# Side-chain preferences at the interface of a minibinder and a DinB family protein

The target was a DinB family protein: MNNNEQNNSMELTYLLKHQQDKNLDVISTILANNAFWKIFPPEDVEVLSWKVLIGLGHVVTLRFAVSRLREVNLAIERGAWGAFDTEAYSTYDYLQVWQEKAEK

The starting design was an 86-residue minibinder: SLEEELERLYEKGLSLFLRRVEEAIREGRWDELVEVEVPAPVGPTERGRYAVIVFTANRASGIVLKMYRYSEEEYFEKAEELKRLV

Folding the sequences together gives this model.
Amino acid sequence: MNNNEQNNSMELTYLLKHQQDKNLDVISTILANNAFWKIFPPEDVEVLSWKVLIGLGHVVTLRFAVSRLREVNLAIERGAWGAFDTEAYSTYDYLQVWQEKAEK
Amino acid sequence: SLEEELERLYEKGLSLFLRRVEEAIREGRWDELVEVEVPAPVGPTERGRYAVIVFTANRASGIVLKMYRYSEEEYFEKAEELKRLV
């Protein structure tokens, strides 16, 4: 990875919310049929965090070059179609900032 | 095919969004909201499944996206609106 790609990186946190009209077995079947666990995230996309909000869905934070935004979003649209309603937000790591402010 | 056309439209719509963000930053207007609505290229090839992705950005929020489910009529209205912009 060259310095220009690293300088043009973005961090997005995706909320992959379970569609409310489907139970978890149906959602699991849809994800398997779409090969979600194989295609998302695309190769070489950095996964910074992946958590489940129990009862709501997945919260996954990714870092990747801005030029790959189309690829990442298409993976979700194809892999999660029918299972999730998606939102994403620009985020940054505040843990270290908090530690510095708290004078560890 | 319709799928191929919608995929090309999606690519153009996302490119339009990113160009508008770059322009806003370069022209000192990054405090204003940039917004582009882009029909999802999946769904329409599966009867009754239509979604539009709304991309927004400004200095305060960074990039945000949200997927909204729409009727067939609303989806294709959004597609035609985007075609006129790209």

The site combined a helical face with an exposed strand edge. Binder helix 1 lay against target V66, L69, R70, L74 and R78, while binder strand 3 paired with the target strand from T86 to S90. Binder strand 2 and the preceding loop covered target E77 and W81.

All structures and binding outcomes described here were predicted, not measured. Each trial modified the incumbent, the best design so far, and was compared with it.

## The strand edge and its surroundings

Trial 1 combined S61Y and I63S, which were predicted to weaken binding greatly. Binder I63 had rested against target M10 and L12 and hydrogen-bonded through its backbone to target S90, which binder S61 only grazed. The variant could not be placed reliably. Loss of the isoleucine's hydrophobic contact was a plausible cause, although neither substitution was tested alone.

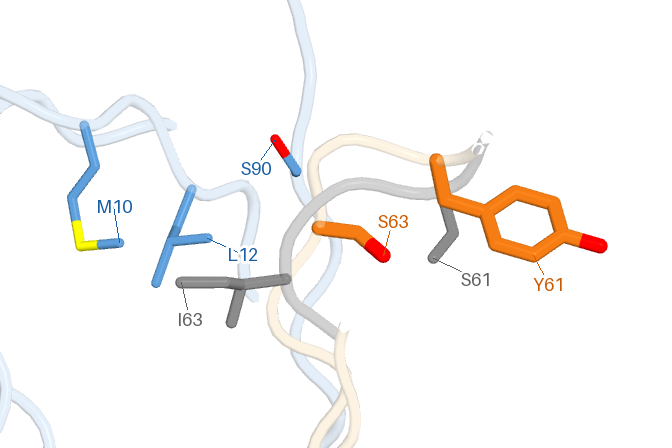
I63S and S61Y beside target M10, L12 and S90, with old side chains in gray, new ones in orange and target residues in blue. Here and below, any dashes link polar atoms that lie close in one sampled model; the description keeps to bonds found in a majority of the models.

For the binder carrying Y10K and A40R in trial 2, modelled association was strongly disfavored. Binder Y10 had covered target R70 and L74, and binder A40 had brushed target E77. No dependable pose emerged. The missing ring or the added positive charge near an arginine-bearing helix may have been responsible.

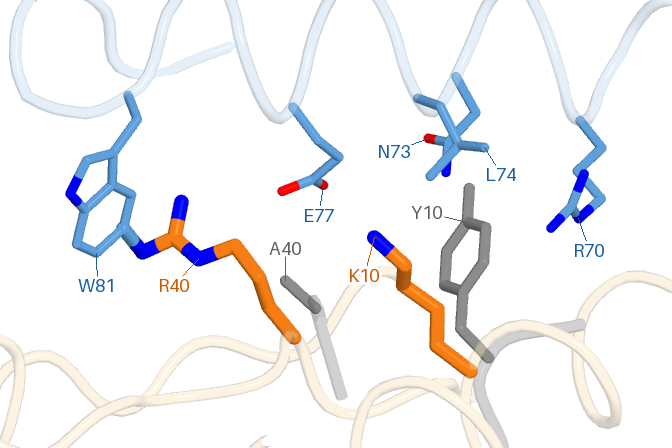
Y10K and A40R with target R70, L74 and E77.

In trial 3, L65R produced predicted binding roughly equivalent to the incumbent's. The leucine had contacted target E87 and A88. Arginine kept the packing and backbone bond with A88, adding a salt bridge to target E77 and hydrogen bonds to target T86. The cost of shielding a charge from water may have offset these gains, and leucine was retained.

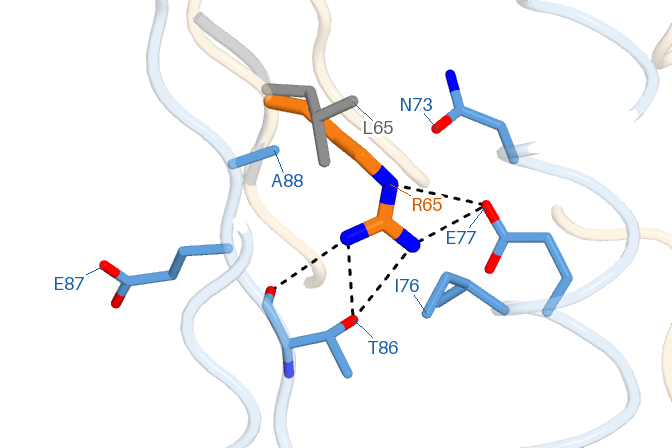
L65R with target E77, T86, E87 and A88.

Under M67R, in trial 4, computed affinity went down. Methionine had formed a backbone hydrogen bond with target T86, whereas the arginine variant had no reliable placement. Despite the nearby acidic groups, the position seemed ill suited to a long, charged side chain.

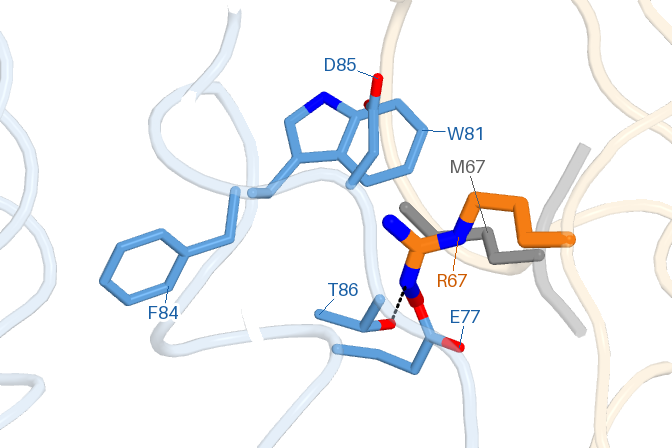
M67R with target E77, W81, D85 and T86.

Trial 5 paired R49S with G62L, and the expectation was much weaker binding. The original residues had only skimmed target W81 and S90, respectively, and the variant's pose was uncertain, so the contacts did not explain the loss.

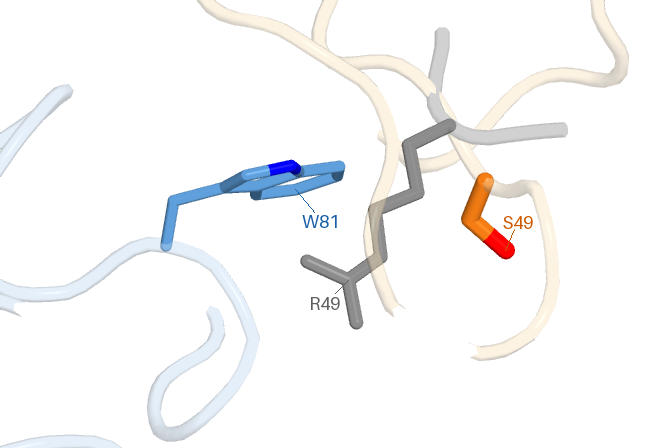
R49S beside target W81.

With L65I and M67T in trial 6, predicted association was favored over the starting design, and this variant became the incumbent. Both positions kept their backbone bonds to the target strand. Isoleucine stayed against target A88 but left E87, while threonine gained packing and a hydrogen bond with target E77. Binder Y10 also gained a bond to the backbone of target R70. Both new residues are β-branched, a shape that suits strands, but their contributions could not be separated.

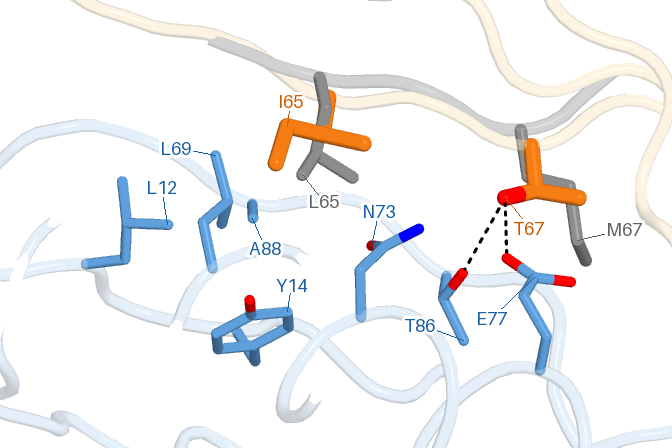
L65I and M67T with target E77, T86 and A88.

Compared with this new incumbent, I65S in trial 7 gave far looser modelled binding. Isoleucine had supplied packing and a backbone bond at target A88; with serine, no trustworthy complex was obtained. Since leucine, isoleucine and arginine were all accommodated, the position probably required some hydrocarbon bulk.

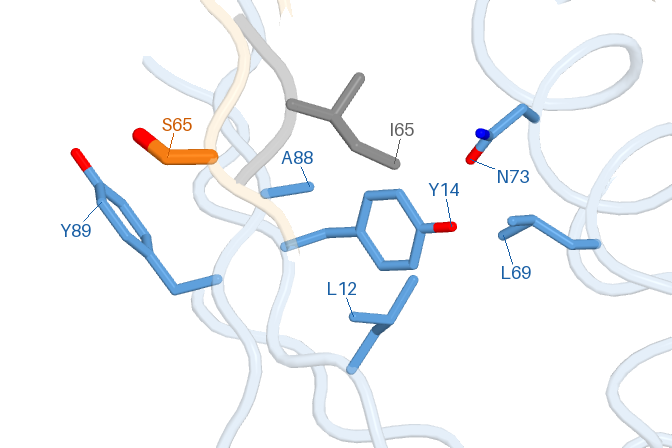
I65S with target L12, L69 and A88.

## The helical face

Under L18Y, in trial 8, predicted affinity held steady. Leucine had made marginal contact with target L69 in the incumbent. Tyrosine leaned on target V66 and hydrogen-bonded to its backbone, and binder I65 reached target L69. These additions brought no clear advantage, and the substitution was not kept.

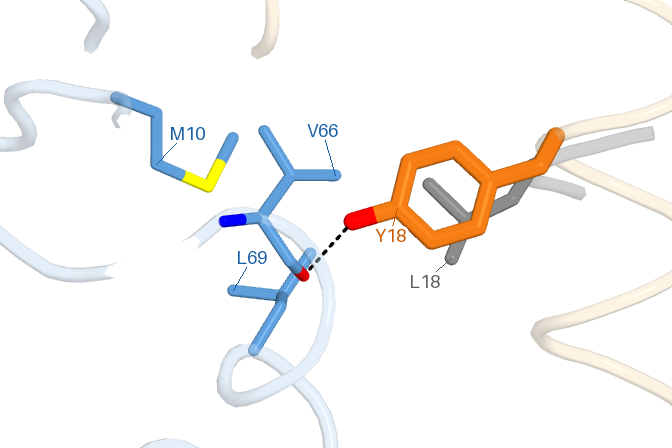
L18Y with target M10, V66 and L69.

Trial 9 introduced E7R and Y10R, which together were expected to weaken binding severely. Position 7 lost its salt bridge to target R78. Position 10 exchanged its packing and hydrogen bond at target R70 for packing and a salt bridge at target E77. The binder shifted, losing contacts with target L69, R78 and W81. As in trial 2, removal of the ring coincided with added positive charge, and either could have mattered.

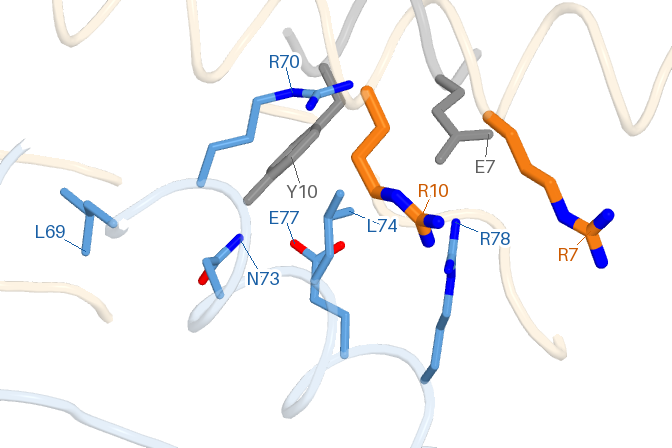
Y10R and E7R with target R70, E77 and R78.

## The E77–W81 patch and the periphery

For the binder carrying G43K and A51P in trial 10, computed association was favored, and both substitutions were carried forward. Position 43 remained at the fringe of target W81, and proline sat against that ring as alanine had. Elsewhere, binder V42 gained contact with W81 and binder Y10 bonded to the backbone of target L74, while binder R69 lost its bond to target Q19. Either substitution might have helped by restricting backbone motion around the loop.

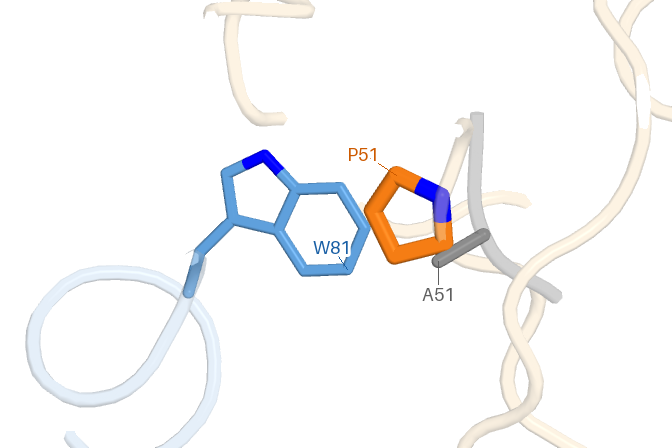
A51P beside target W81.

In trial 11, V21M gave about the same predicted binding as the incumbent and was set aside. Neither side chain engaged the target consistently, although binder I63 picked up contact with target L12.

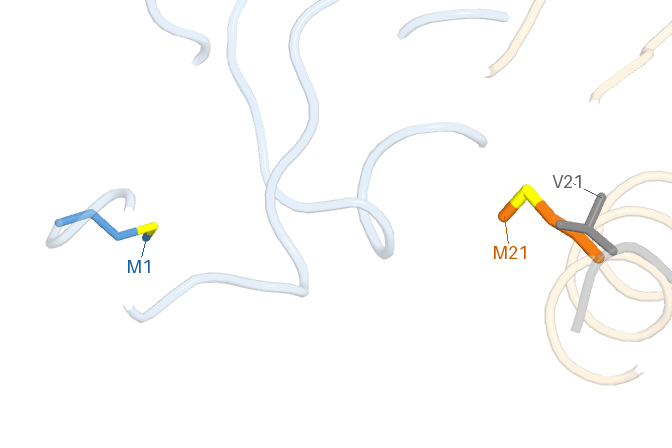
V21M with target M1.

Under T67F, in trial 12, modelled affinity fell. Phenylalanine kept the backbone bond to target T86 and spread across target Y14, N73, I76, E77 and T86, but gave up threonine's hydrogen bond to E77. Binder Y10 also lost its bond to target L74, and binder K66 its contact with target Y89. Together with M67R, this suggested that a compact side chain fitted better than a large one.

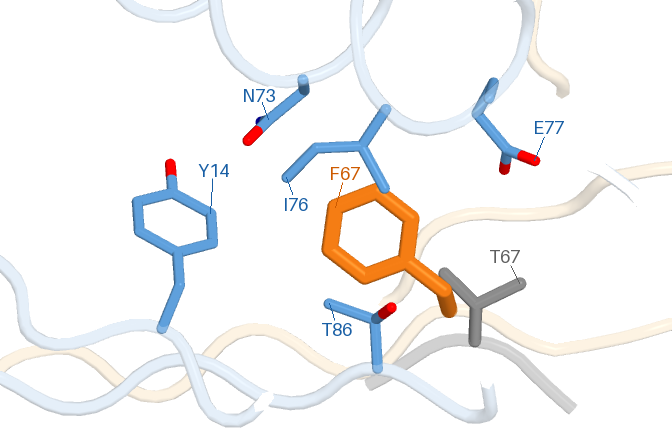
T67F with target Y14, N73, I76, E77 and T86.

The prediction for Y50V, in trial 13, was essentially unchanged binding. Both side chains made only glancing contact with target W81, so the tyrosine ring apparently contributed little. The incumbent stood.

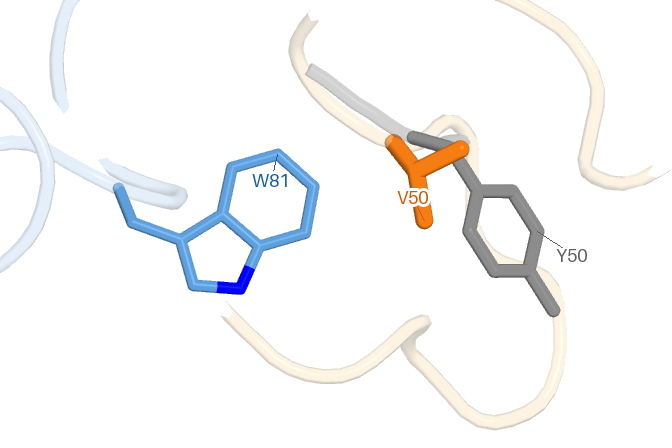
Y50V beside target W81.

With T45D in trial 14, predicted association was favored, making this variant the incumbent. Threonine had lightly touched target W81; aspartate also approached target Q19, K22 and G82, though only loosely. Binder R49 gained a salt bridge to target D21 and a backbone hydrogen bond to W81, and binder L18 met target V66. The negative charge may have complemented K22 or helped to position the binder's loop.

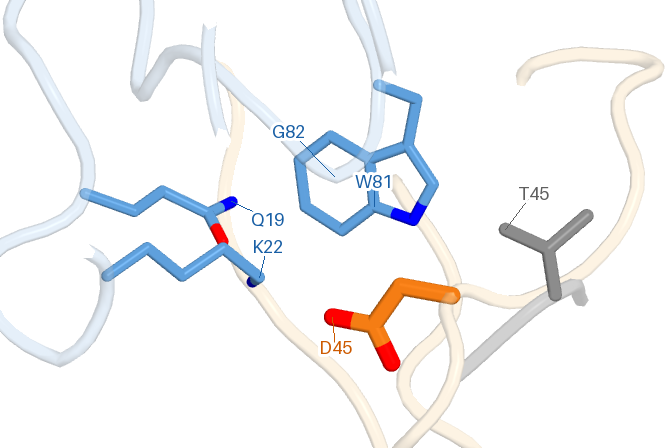
T45D with target Q19, K22, W81 and G82.

## Around target L69 and R70

In trial 15, L14V produced tighter computed binding than the incumbent and was adopted. Valine preserved leucine's contacts with target L69 and R70, while binder F17, L18 and F55 all closed onto L69. The shorter side chain probably made room for these hydrophobic neighbors.

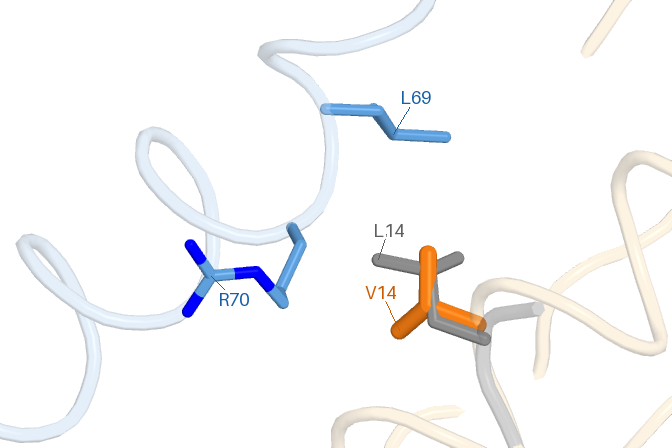
L14V with target L69 and R70.

Under E11D and E46A, in trial 16, predicted affinity stayed about level, and neither was retained. Aspartate kept the salt bridge to target R70 without glutamate's packing, while alanine removed the salt bridge to target K22. The lost interactions appeared dispensable, at least in this combination.

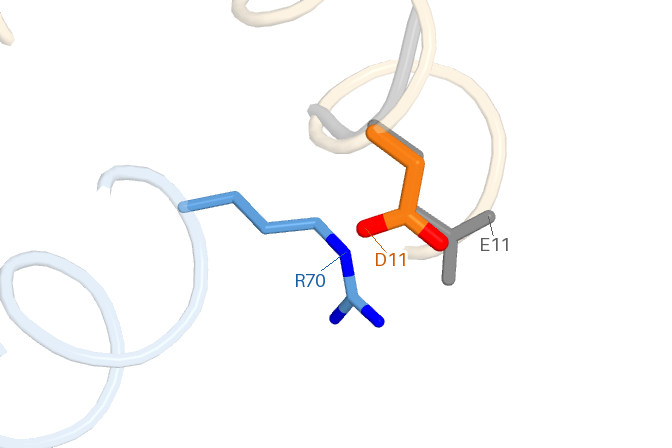
E11D beside target R70.

## The interface as a whole

The best design carried L14V, G43K, T45D, A51P, L65I and M67T. Its predicted binding was far better than that of the starting design, and its interface was modelled with confidence.

Its sequence was: SLEEELERLYEKGVSLFLRRVEEAIREGRWDELVEVEVPAPVKPDERGRYPVIVFTANRASGIVIKTYRYSEEEYFEKAEELKRLV

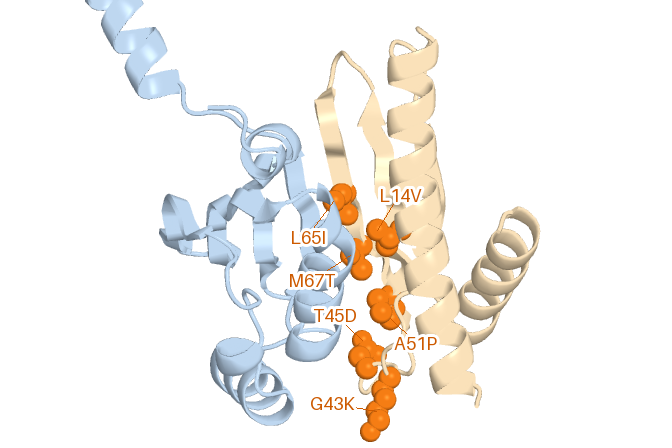
The final complex, with the target in pale blue, the binder in pale orange and side chains that differ from the start as orange spheres.

Along the strand edge, the predictions favored backbone pairing with target T86, A88 and S90, supported by hydrophobic I63, hydrocarbon bulk at binder position 65, and a compact threonine at 67 able to bond with target E77. On the helical face, they favored acidic residues at binder positions 7 and 11 opposite target R78 and R70, tyrosine at 10, and a small hydrophobic residue at 14 within the cluster around target L69. Near target W81, the preferred designs combined binder V42 and P51 with an aspartate at 45.

The predictions argued against serine at 65 and arginine or phenylalanine at 67. Less certainly, because the evidence came from paired substitutions, they also argued against serine at 63 and positive charge at 7 or 10.